Mutating a minibinder against a Mop domain-containing protein

The starting design is an 82-residue minibinder with two helices joined by a loop, and the modelling finds no reliable way to seat it on its target, a Mop domain-containing protein from Bacteroidota. All structures and binding effects described here come from calculation rather than experiment.

Target sequence: MNILKGNITSIQGSESLSLVKIAVGSNTFTAIIIDTPESETYFKIGNTVNVYFKETEVIIAKNEPLNISIQNKILCNIESIKRGEILSELHLSFGEFTIKSLITTNAVKTLNLKNGDAVLALIKTNEVSLSPND

Starting binder: GPEEIDKRRANKLKKEFEKRGKRLLKKLLKSKEYTLEEKKAIIEIFFGQAEIILEAFFKYPEKAVAELKKLAEKYLKELEKQ

Structure prediction before any mutation:
């Protein structure tokens, strides 16, 4: 599980859906949030929240222009690759933050991914969860 | 011990998600704003996000996660009966 600390910068809502933007260092994450209770005080602009997403939901792309619907596009550097036979765990950094991506070893080979490479980490808005920062 | 406390706390948070999920289903069953496929997607996203939070907070979330998965399936079937 990736867990990041950030601050809510915008909330754009309708009846059952909210589109929330969260500042994490110099990056902005976007999450779709379903039917959050009005009494939840952590769901306010300026508040600190935890941002959650699974390593298996982090897609890796080469650092090139990308015309794609995925809203979370985070420029990262590959810090290390823990290479297994079938699965590889990528440790990625942006600013002071670290996240993980779990992809196939074949994908690492096909993309020719190496330590130090700049890559895009892609995460869909519905795969990002928010909670109060405890 | 600590494992039983962790499981009990996971179950408590799961119950809060069940309460919110039931309220959400009630709204969706009455809603004319969303298509059936949109209502199903909303249920899937809500329960999927709840499961992510349980897995992040607790060392032994498996029972709570499994129960939410079953409830999501039940609610999807209820929506199809409209």
């Amino acid at each position: 599980m990736n867990i990041l600390k950030g601050n809510i910068t915008s909330i754009q809502g309708s009846e059952s859906l909210s589109l929330v933007k969260i500042a994490v260092g110099s990056n902005t994450f976007t999450a779709i949030i379903i039917d959050t209770p009005e009494s939840e005080t952590y769901f306010k602009i300026g508040n600190t929240v935890n941002v959650y997403f699974k390593e298996t939901e982090v897609i890796i792309a080469k650092n090139e222009p990308l015309n794609i619907s995925i809203q979370n596009k985070i420029l990262c550097n590959i810090e290390s690759i823990k290479r297994g036979e079938i699965l590889s765990e990528l440790h990625l950094s942006f600013g002071e933050f670290t996240i993980k991506s779990l992809i196939t070893t074949n994908a690492v080979k096909t993309l020719n991914l190496k330590n130090g490479d700049a890559v895009l980490a892609l995460i869909k808005t519905n795969e990002v969860s928010l909670s109060p920062n405890d | 011990g600590p494992e039983e406390i962790d499981k009990r706390r996971a179950n408590k948070l799961k119950k809060e998600f069940e309460k919110r999920g039931k309220r959400l289903l009630k709204k969706l069953l009455k809603s004319k704003e969303y298509t059936l496929e949109e209502k199903k997607a909303i249920i899937e996203i809500f329960f999927g996000q709840a499961e992510i939070i349980l897995e992040a907070f607790f060392k032994y979330p498996e029972k709570a996660v499994a129960e939410l998965k079953k409830l999501a399936e039940k609610y999807l079937k209820e929506l199809e009966k409209q």

Each step mutates the working design, the best binder up to that point, and is compared with it. Mutations always refer to the binder.

Step 1. What does R23A, in the first helix, do?

Prediction: The modelled interface is essentially unchanged. Alanine removes a long, positive side chain, but the binder has no settled position with either residue. Arg23 stays.

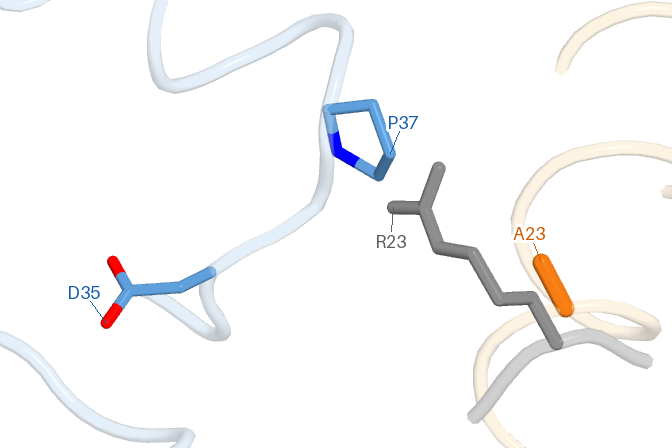
R23A near target Asp35 and Pro37, with the old side chain in gray, the new one in orange and target residues in blue. Only one of the repeated predictions is pictured each time, with dashes for its possible hydrogen bonds; a bond that most other predictions lack is treated as absent in the text.

Step 2. How do K27Y in the first helix and Q49K in the second fare together?

Prediction: The pair is computed to be unfavorable. One mutation trades a positive charge for an aromatic ring, and the other puts a charge in place of a neutral amide. Neither design docks reliably, so the effects cannot be separated. Both mutations are dropped.

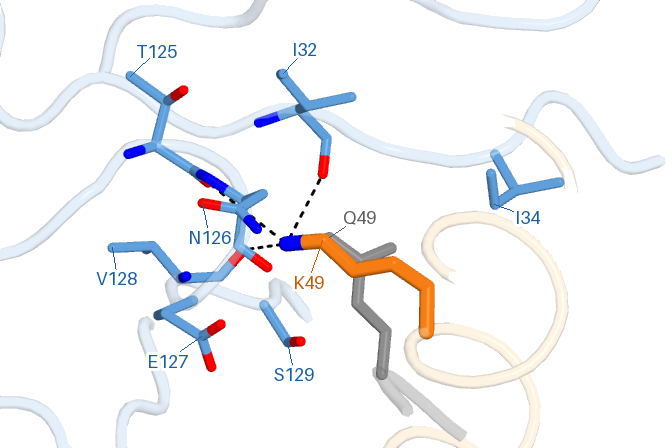
Q49K with target Ile32, Ile34 and the stretch from Thr125 to Ser129.

Step 3. What happens with R20S, in the first helix?

Prediction: It comes out behind. Serine lacks arginine's reach and charge, but there are no dependable contacts to explain the loss. Arg20 is retained.

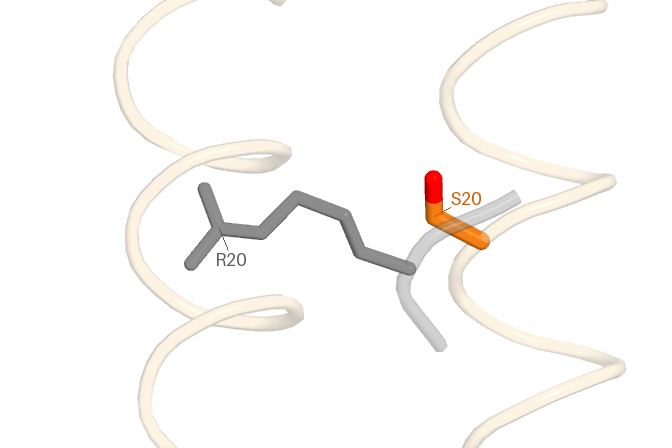
R20S, with the old binder laid onto the new pose and no target residue near enough to draw.

Step 4. What about R20V together with I52W, in the second helix?

Prediction: The modelled interface deteriorates. A charge disappears from one helix and a bulky ring appears on the other. With the placement still uncertain, either could be responsible, and neither is kept.

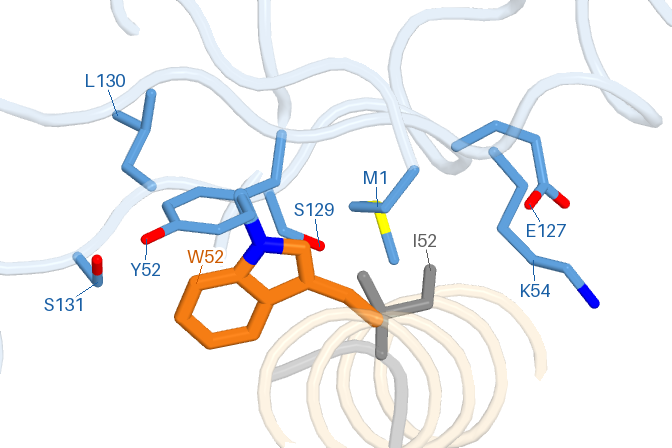
I52W among target residues including Met1, Tyr52, Lys54, Glu127 and Ser129.

Step 5. How does the second helix respond to A56L?

Prediction: Leucine is computed to be unfavorable. There may be little room for a larger side chain here, although neither model is settled enough to show that. Ala56 stays.

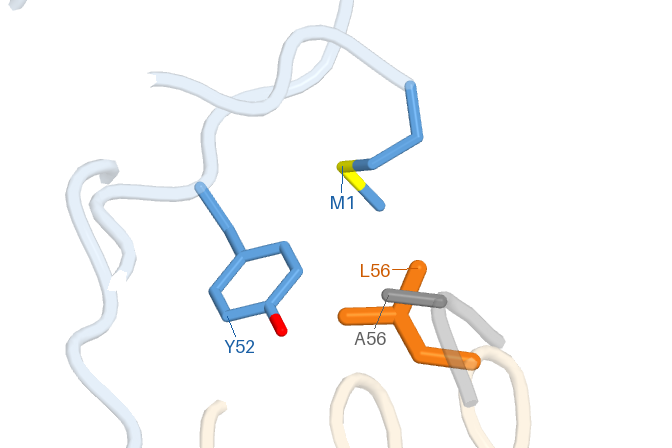
A56L beside target Met1 and Tyr52.

Step 6. What follows from F46V, also in the second helix?

Prediction: The mutant falls behind the working design. Valine offers much less nonpolar surface than phenylalanine, but no trustworthy contact can be assigned to either. Phe46 remains.

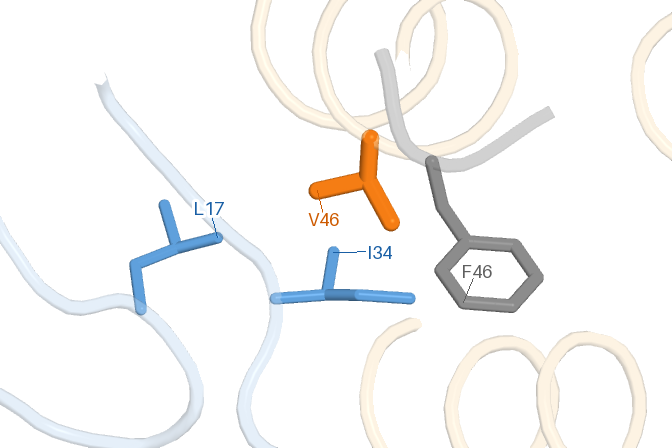
F46V near target Leu17 and Ile34.

Step 7. What is the effect of R23K?

Prediction: The two designs come out about level. Neither keeping this first-helix charge, as lysine does, nor removing it, as alanine does, gives the binder a defined position. The arginine is left in place.

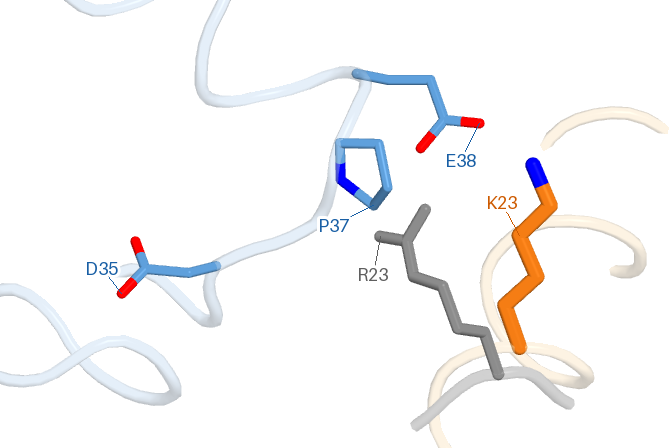
R23K near target Asp35, Pro37 and Glu38.

Step 8. How does the combination of K27N and Q49H do?

Prediction: It is computed to be unfavorable. Asparagine shortens and neutralizes position 27, while histidine puts a ring in place of a flexible amide at 49. The docking is too uncertain to reveal a cause, and the starting residues stay.

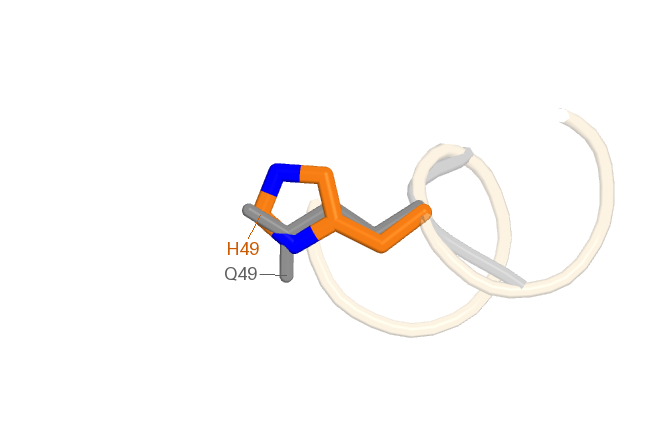
Q49H, with the old binder laid onto the new pose and no target residue within drawing range.

Step 9. What does I53V do in the second helix?

Prediction: It makes no appreciable difference. The isoleucine has no reliable placement, and the slightly smaller valine only grazes the target's Ser129. It is not adopted.

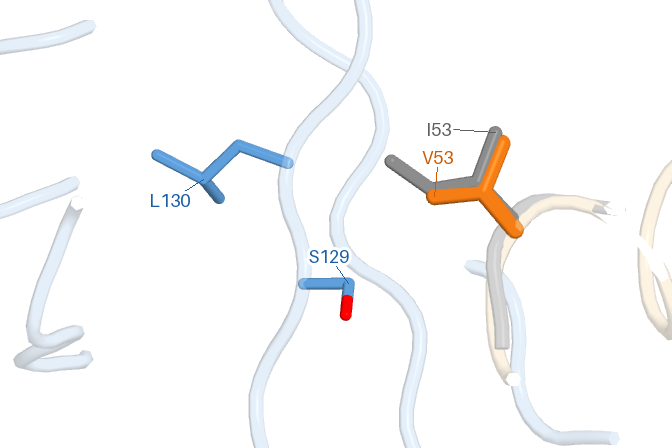
I53V beside target Ser129 and Leu130.

Step 10. What happens when the second helix takes both G48R and I53T?

Prediction: The modelled interface improves, and the previously unsettled binder takes up a defined position. Its Arg48 lies against the target's Glu127 and forms salt bridges with that residue and the target's Glu57, though it also comes near the like-charged Lys54. Binder Thr53 brushes target Tyr52 and Ser129.

Arginine suits the acidic patch, threonine's hydroxyl suits polar neighbors, and replacing glycine generally steadies a helix. Any of these could contribute, since neither mutation is tried alone. Both enter the working design.

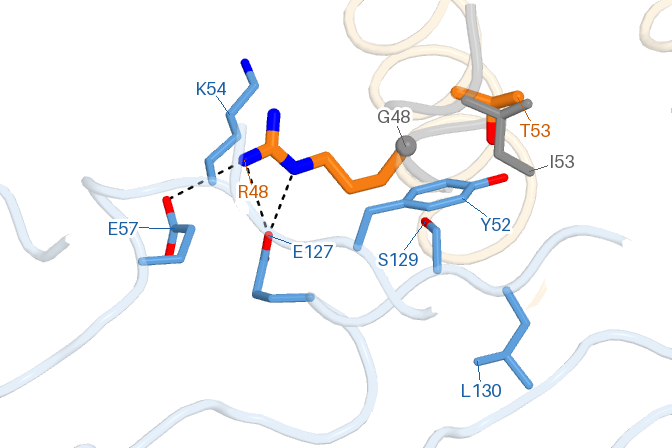
G48R and I53T with target residues including Tyr52, Lys54, Glu57, Glu127 and Ser129.

Step 11. What comes of S31H in the loop with F57W in the second helix?

Prediction: The pair is computed to be roughly neutral. Binder Ser31 only skims the target's Glu15, whereas histidine hydrogen-bonds to it. Binder Phe57 rests against the target's Tyr52, and tryptophan makes a hydrogen bond there instead. New bonds need not bring a net gain, perhaps because the same groups could otherwise bond to water. Neither mutation is kept.

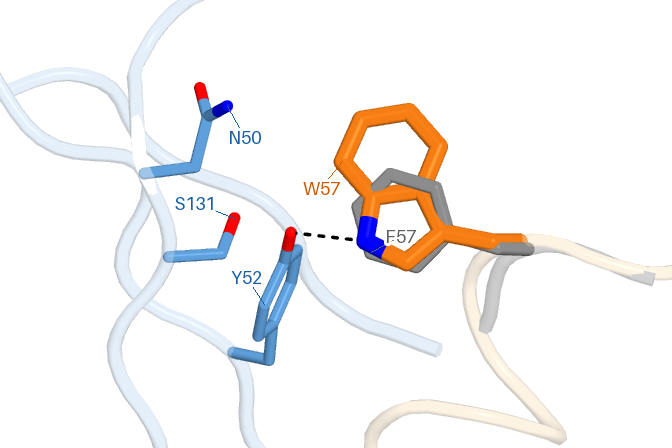
F57W near target Asn50, Tyr52 and Ser131.

Step 12. How does R20V fare by itself on the current working design?

Prediction: The modelled interface deteriorates. Binder Arg20 lies along the target's helical Glu38 and forms a salt bridge with it. With valine, the binder no longer docks reliably. Serine is also unfavorable here in step 3, which suggests that the position needs length and positive charge. Arg20 stays.

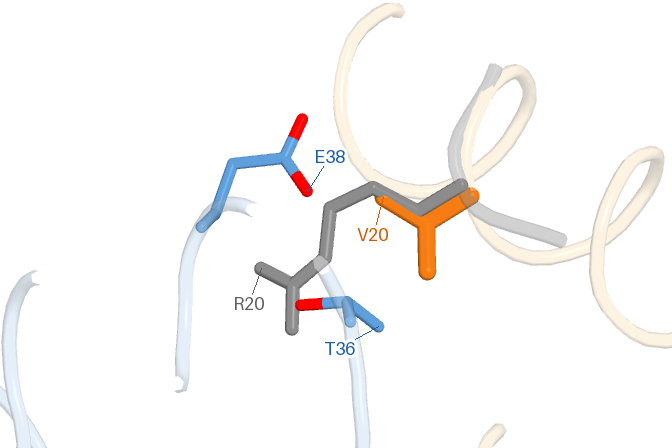
R20V beside target Thr36 and Glu38.

Step 13. What does F46M do?

Prediction: Methionine comes out behind. The binder's Phe46 presses against Ile34 on a target strand, and the mutant loses its defined placement. Since valine also does worse, nonpolar character alone seems insufficient, and the broad, rigid ring probably fits this surface better. Phe46 is retained.

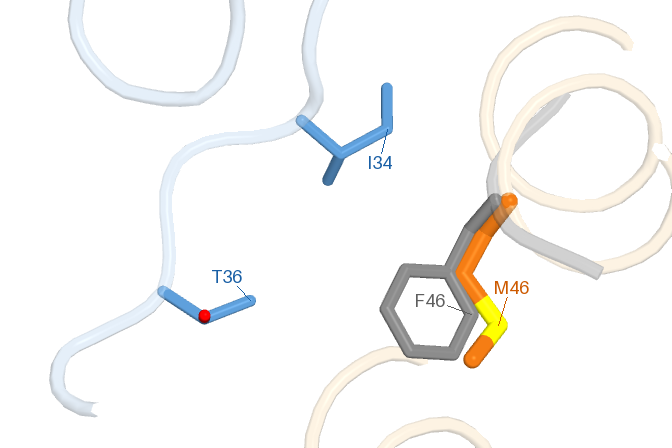
F46M beside target Ile34 and Thr36.

Step 14. What is the result of Y34V, in the loop?

Prediction: The modelled interface holds about steady. Binder Tyr34 lies against target Glu15 and Ser16 and hydrogen-bonds to Ser14 and the Ser16 backbone. Valine makes no lasting contact with the target. The contacts do not explain why losing so much costs so little. Tyr34 stays, as the swap brings no gain.

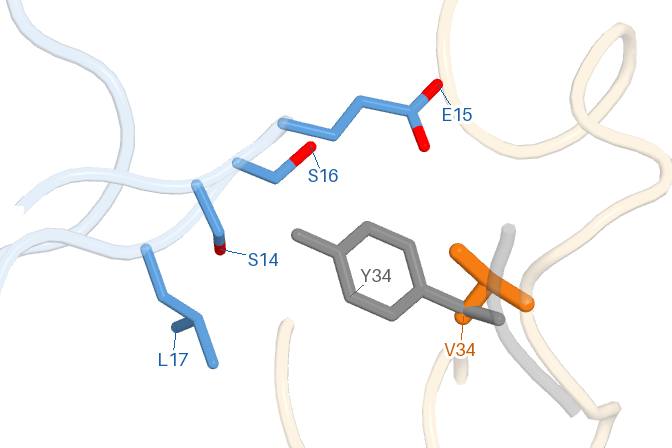
Y34V beside target Ser14, Glu15, Ser16 and Leu17.

Step 15. How does the second helix respond to F57E?

Prediction: The modelled interface improves by a large margin. Where phenylalanine simply leans on the target's Tyr52, glutamate keeps that contact and hydrogen-bonds to both Tyr52 and Ser131. Binder Gln49 and Ile52 also come to rest against target Ser129, and binder Thr53 gains a hydrogen bond to it.

A carboxylate is a good acceptor for the hydroxyls on these target strands. Tryptophan bonds to Tyr52 in step 11 without a gain for that pair, so the benefit probably comes from reaching Ser131 as well and seating the helix more closely. F57E joins the working design.

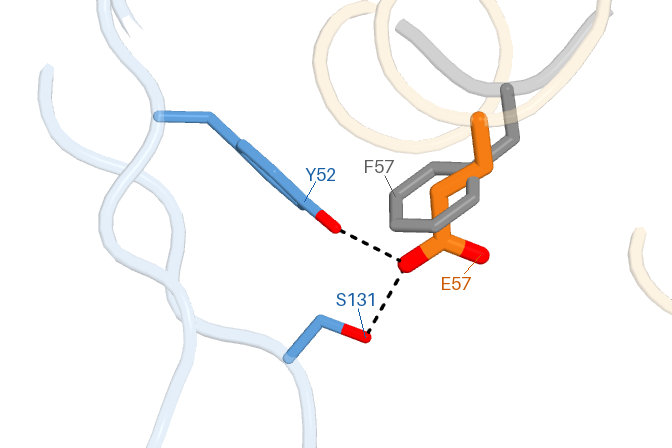
F57E with target Tyr52 and Ser131.

Step 16. What changes with R48M?

Prediction: The outcome is much the same. Binder Arg48 has a salt bridge to target Glu127 but sits near the positive Lys54. Methionine gives up both the attraction and the repulsion, and nestles against target Asn126 and Glu127. These effects may cancel, suggesting that a long side chain can serve here without a charge. Arg48 is kept.

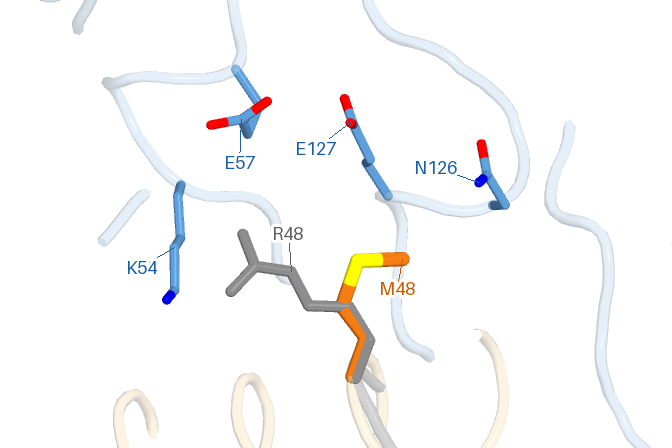
R48M with target Lys54, Glu57, Asn126 and Glu127.

Step 17. How do I52L and E55M, both in the second helix, fare?

Prediction: Together they are computed to be unfavorable. Binder Ile52 fits against target Met1, Tyr52, Glu127 and Ser129. Leucine keeps the latter two and touches Lys54, but loses Met1 and Tyr52. At binder position 55, methionine still touches target Lys54 but cannot make glutamate's salt bridge.

Elsewhere, binder Arg20 regains a salt bridge to target Glu38, binder Lys27 hydrogen-bonds to target Ser16, and binder Arg48 is no longer close to Lys54. The poorer nonpolar fit, the lost charge pair or both may outweigh these gains. The mutations are dropped.

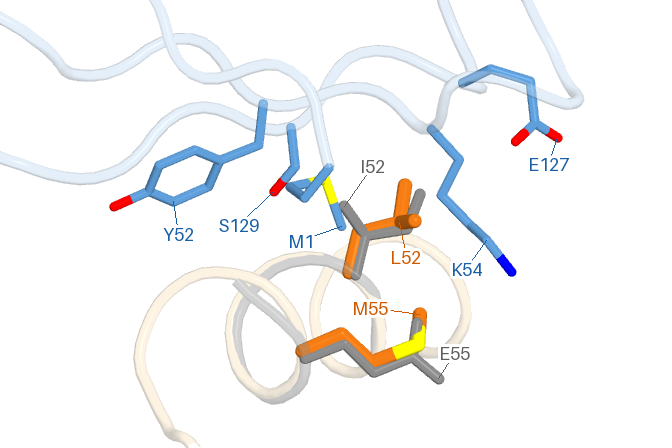
I52L and E55M with target Met1, Tyr52, Lys54, Glu127 and Ser129.

Step 18. What does P2K do at the start of the first helix?

Prediction: It is computed to be about neutral. Neither proline nor lysine keeps in contact with the target. A salt bridge appears between binder Arg23 and target Asp35, but brings no overall advantage. Pro2 remains.

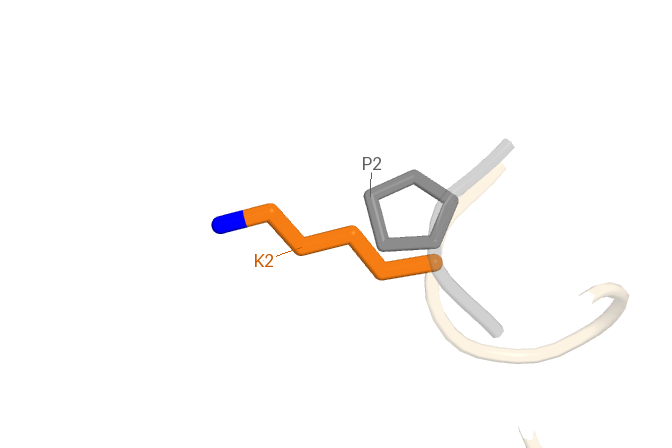
P2K, with no target residue near enough to draw.

Step 19. What happens with E33H, in the loop?

Prediction: The mutant comes out ahead. Binder Glu33 has no lasting target contact, whereas histidine settles against the target's Glu15. Removing a negative charge near that acidic residue may help, as may the ring's contact.

Binder Thr53 also comes to lie against target Tyr52. The Arg20 salt bridge to Glu38 and the Lys27 hydrogen bond to Ser16 appear too, though step 17 shows that these do not guarantee a gain. E33H is carried forward.

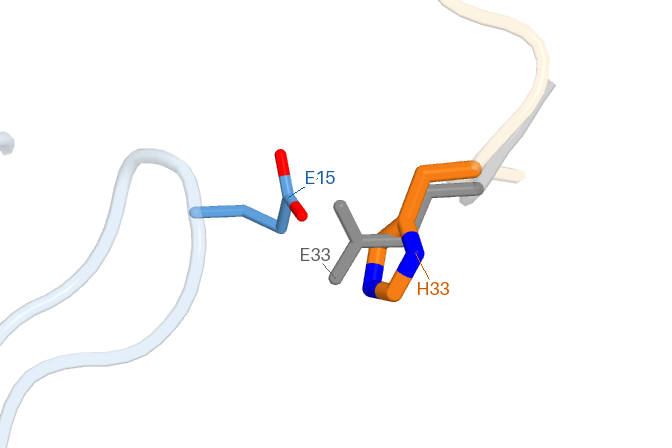
E33H beside target Glu15.

The best design overall carries E33H, G48R, I53T and F57E. It comes out far ahead of the start in the prediction, with a confidently modelled interface.

Final binder: GPEEIDKRRANKLKKEFEKRGKRLLKKLLKSKHYTLEEKKAIIEIFFRQAEITLEAEFKYPEKAVAELKKLAEKYLKELEKQ

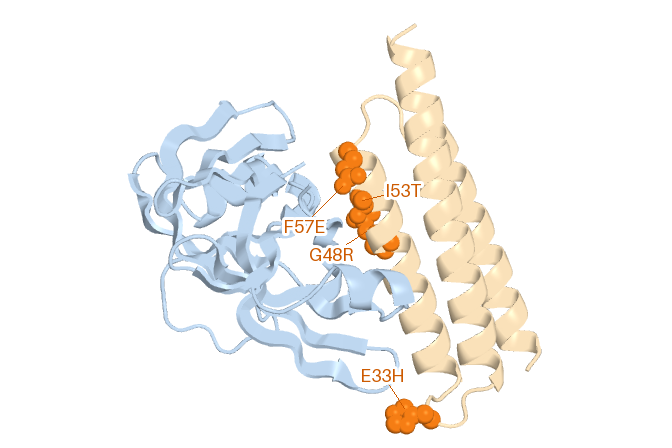
The whole final complex, with the target in pale blue, the binder in pale orange and side chains that differ from the start as orange spheres.

What does this target want from a binder? The predictions favor a second helix with polar partners for the target's Tyr52, Ser129 and Ser131. Glutamate at binder position 57 has the strongest support, with Thr53 hydrogen-bonding to Ser129 and Gln49 to the target backbone at Ile32, Asn126 and Val128. Beside them, binder Ile52 and the small Ala56 cover target Met1 and Tyr52, and binder Glu55 pairs with target Lys54. Position 48 accepts arginine or methionine against target Glu127. The support for Lys27, Gln49, Ile52, Thr53 and Glu55 is less direct, because those outcomes come from paired mutations.

The models also favor a nonpolar cluster around the target's Ile34, made of binder Leu24, Ile42, Ile45 and especially the aromatic Phe46. The target's acidic residues suit a long, positive side chain at binder position 20, facing Glu38, and histidine over glutamate at 33, facing Glu15. Binder positions 2, 23 and 34 appear tolerant of the changes tried. The predictions argue against shortening and neutralizing Arg20, replacing Phe46 with valine or methionine, enlarging Ala56 to leucine, or changing Ile52 and Glu55 together to leucine and methionine.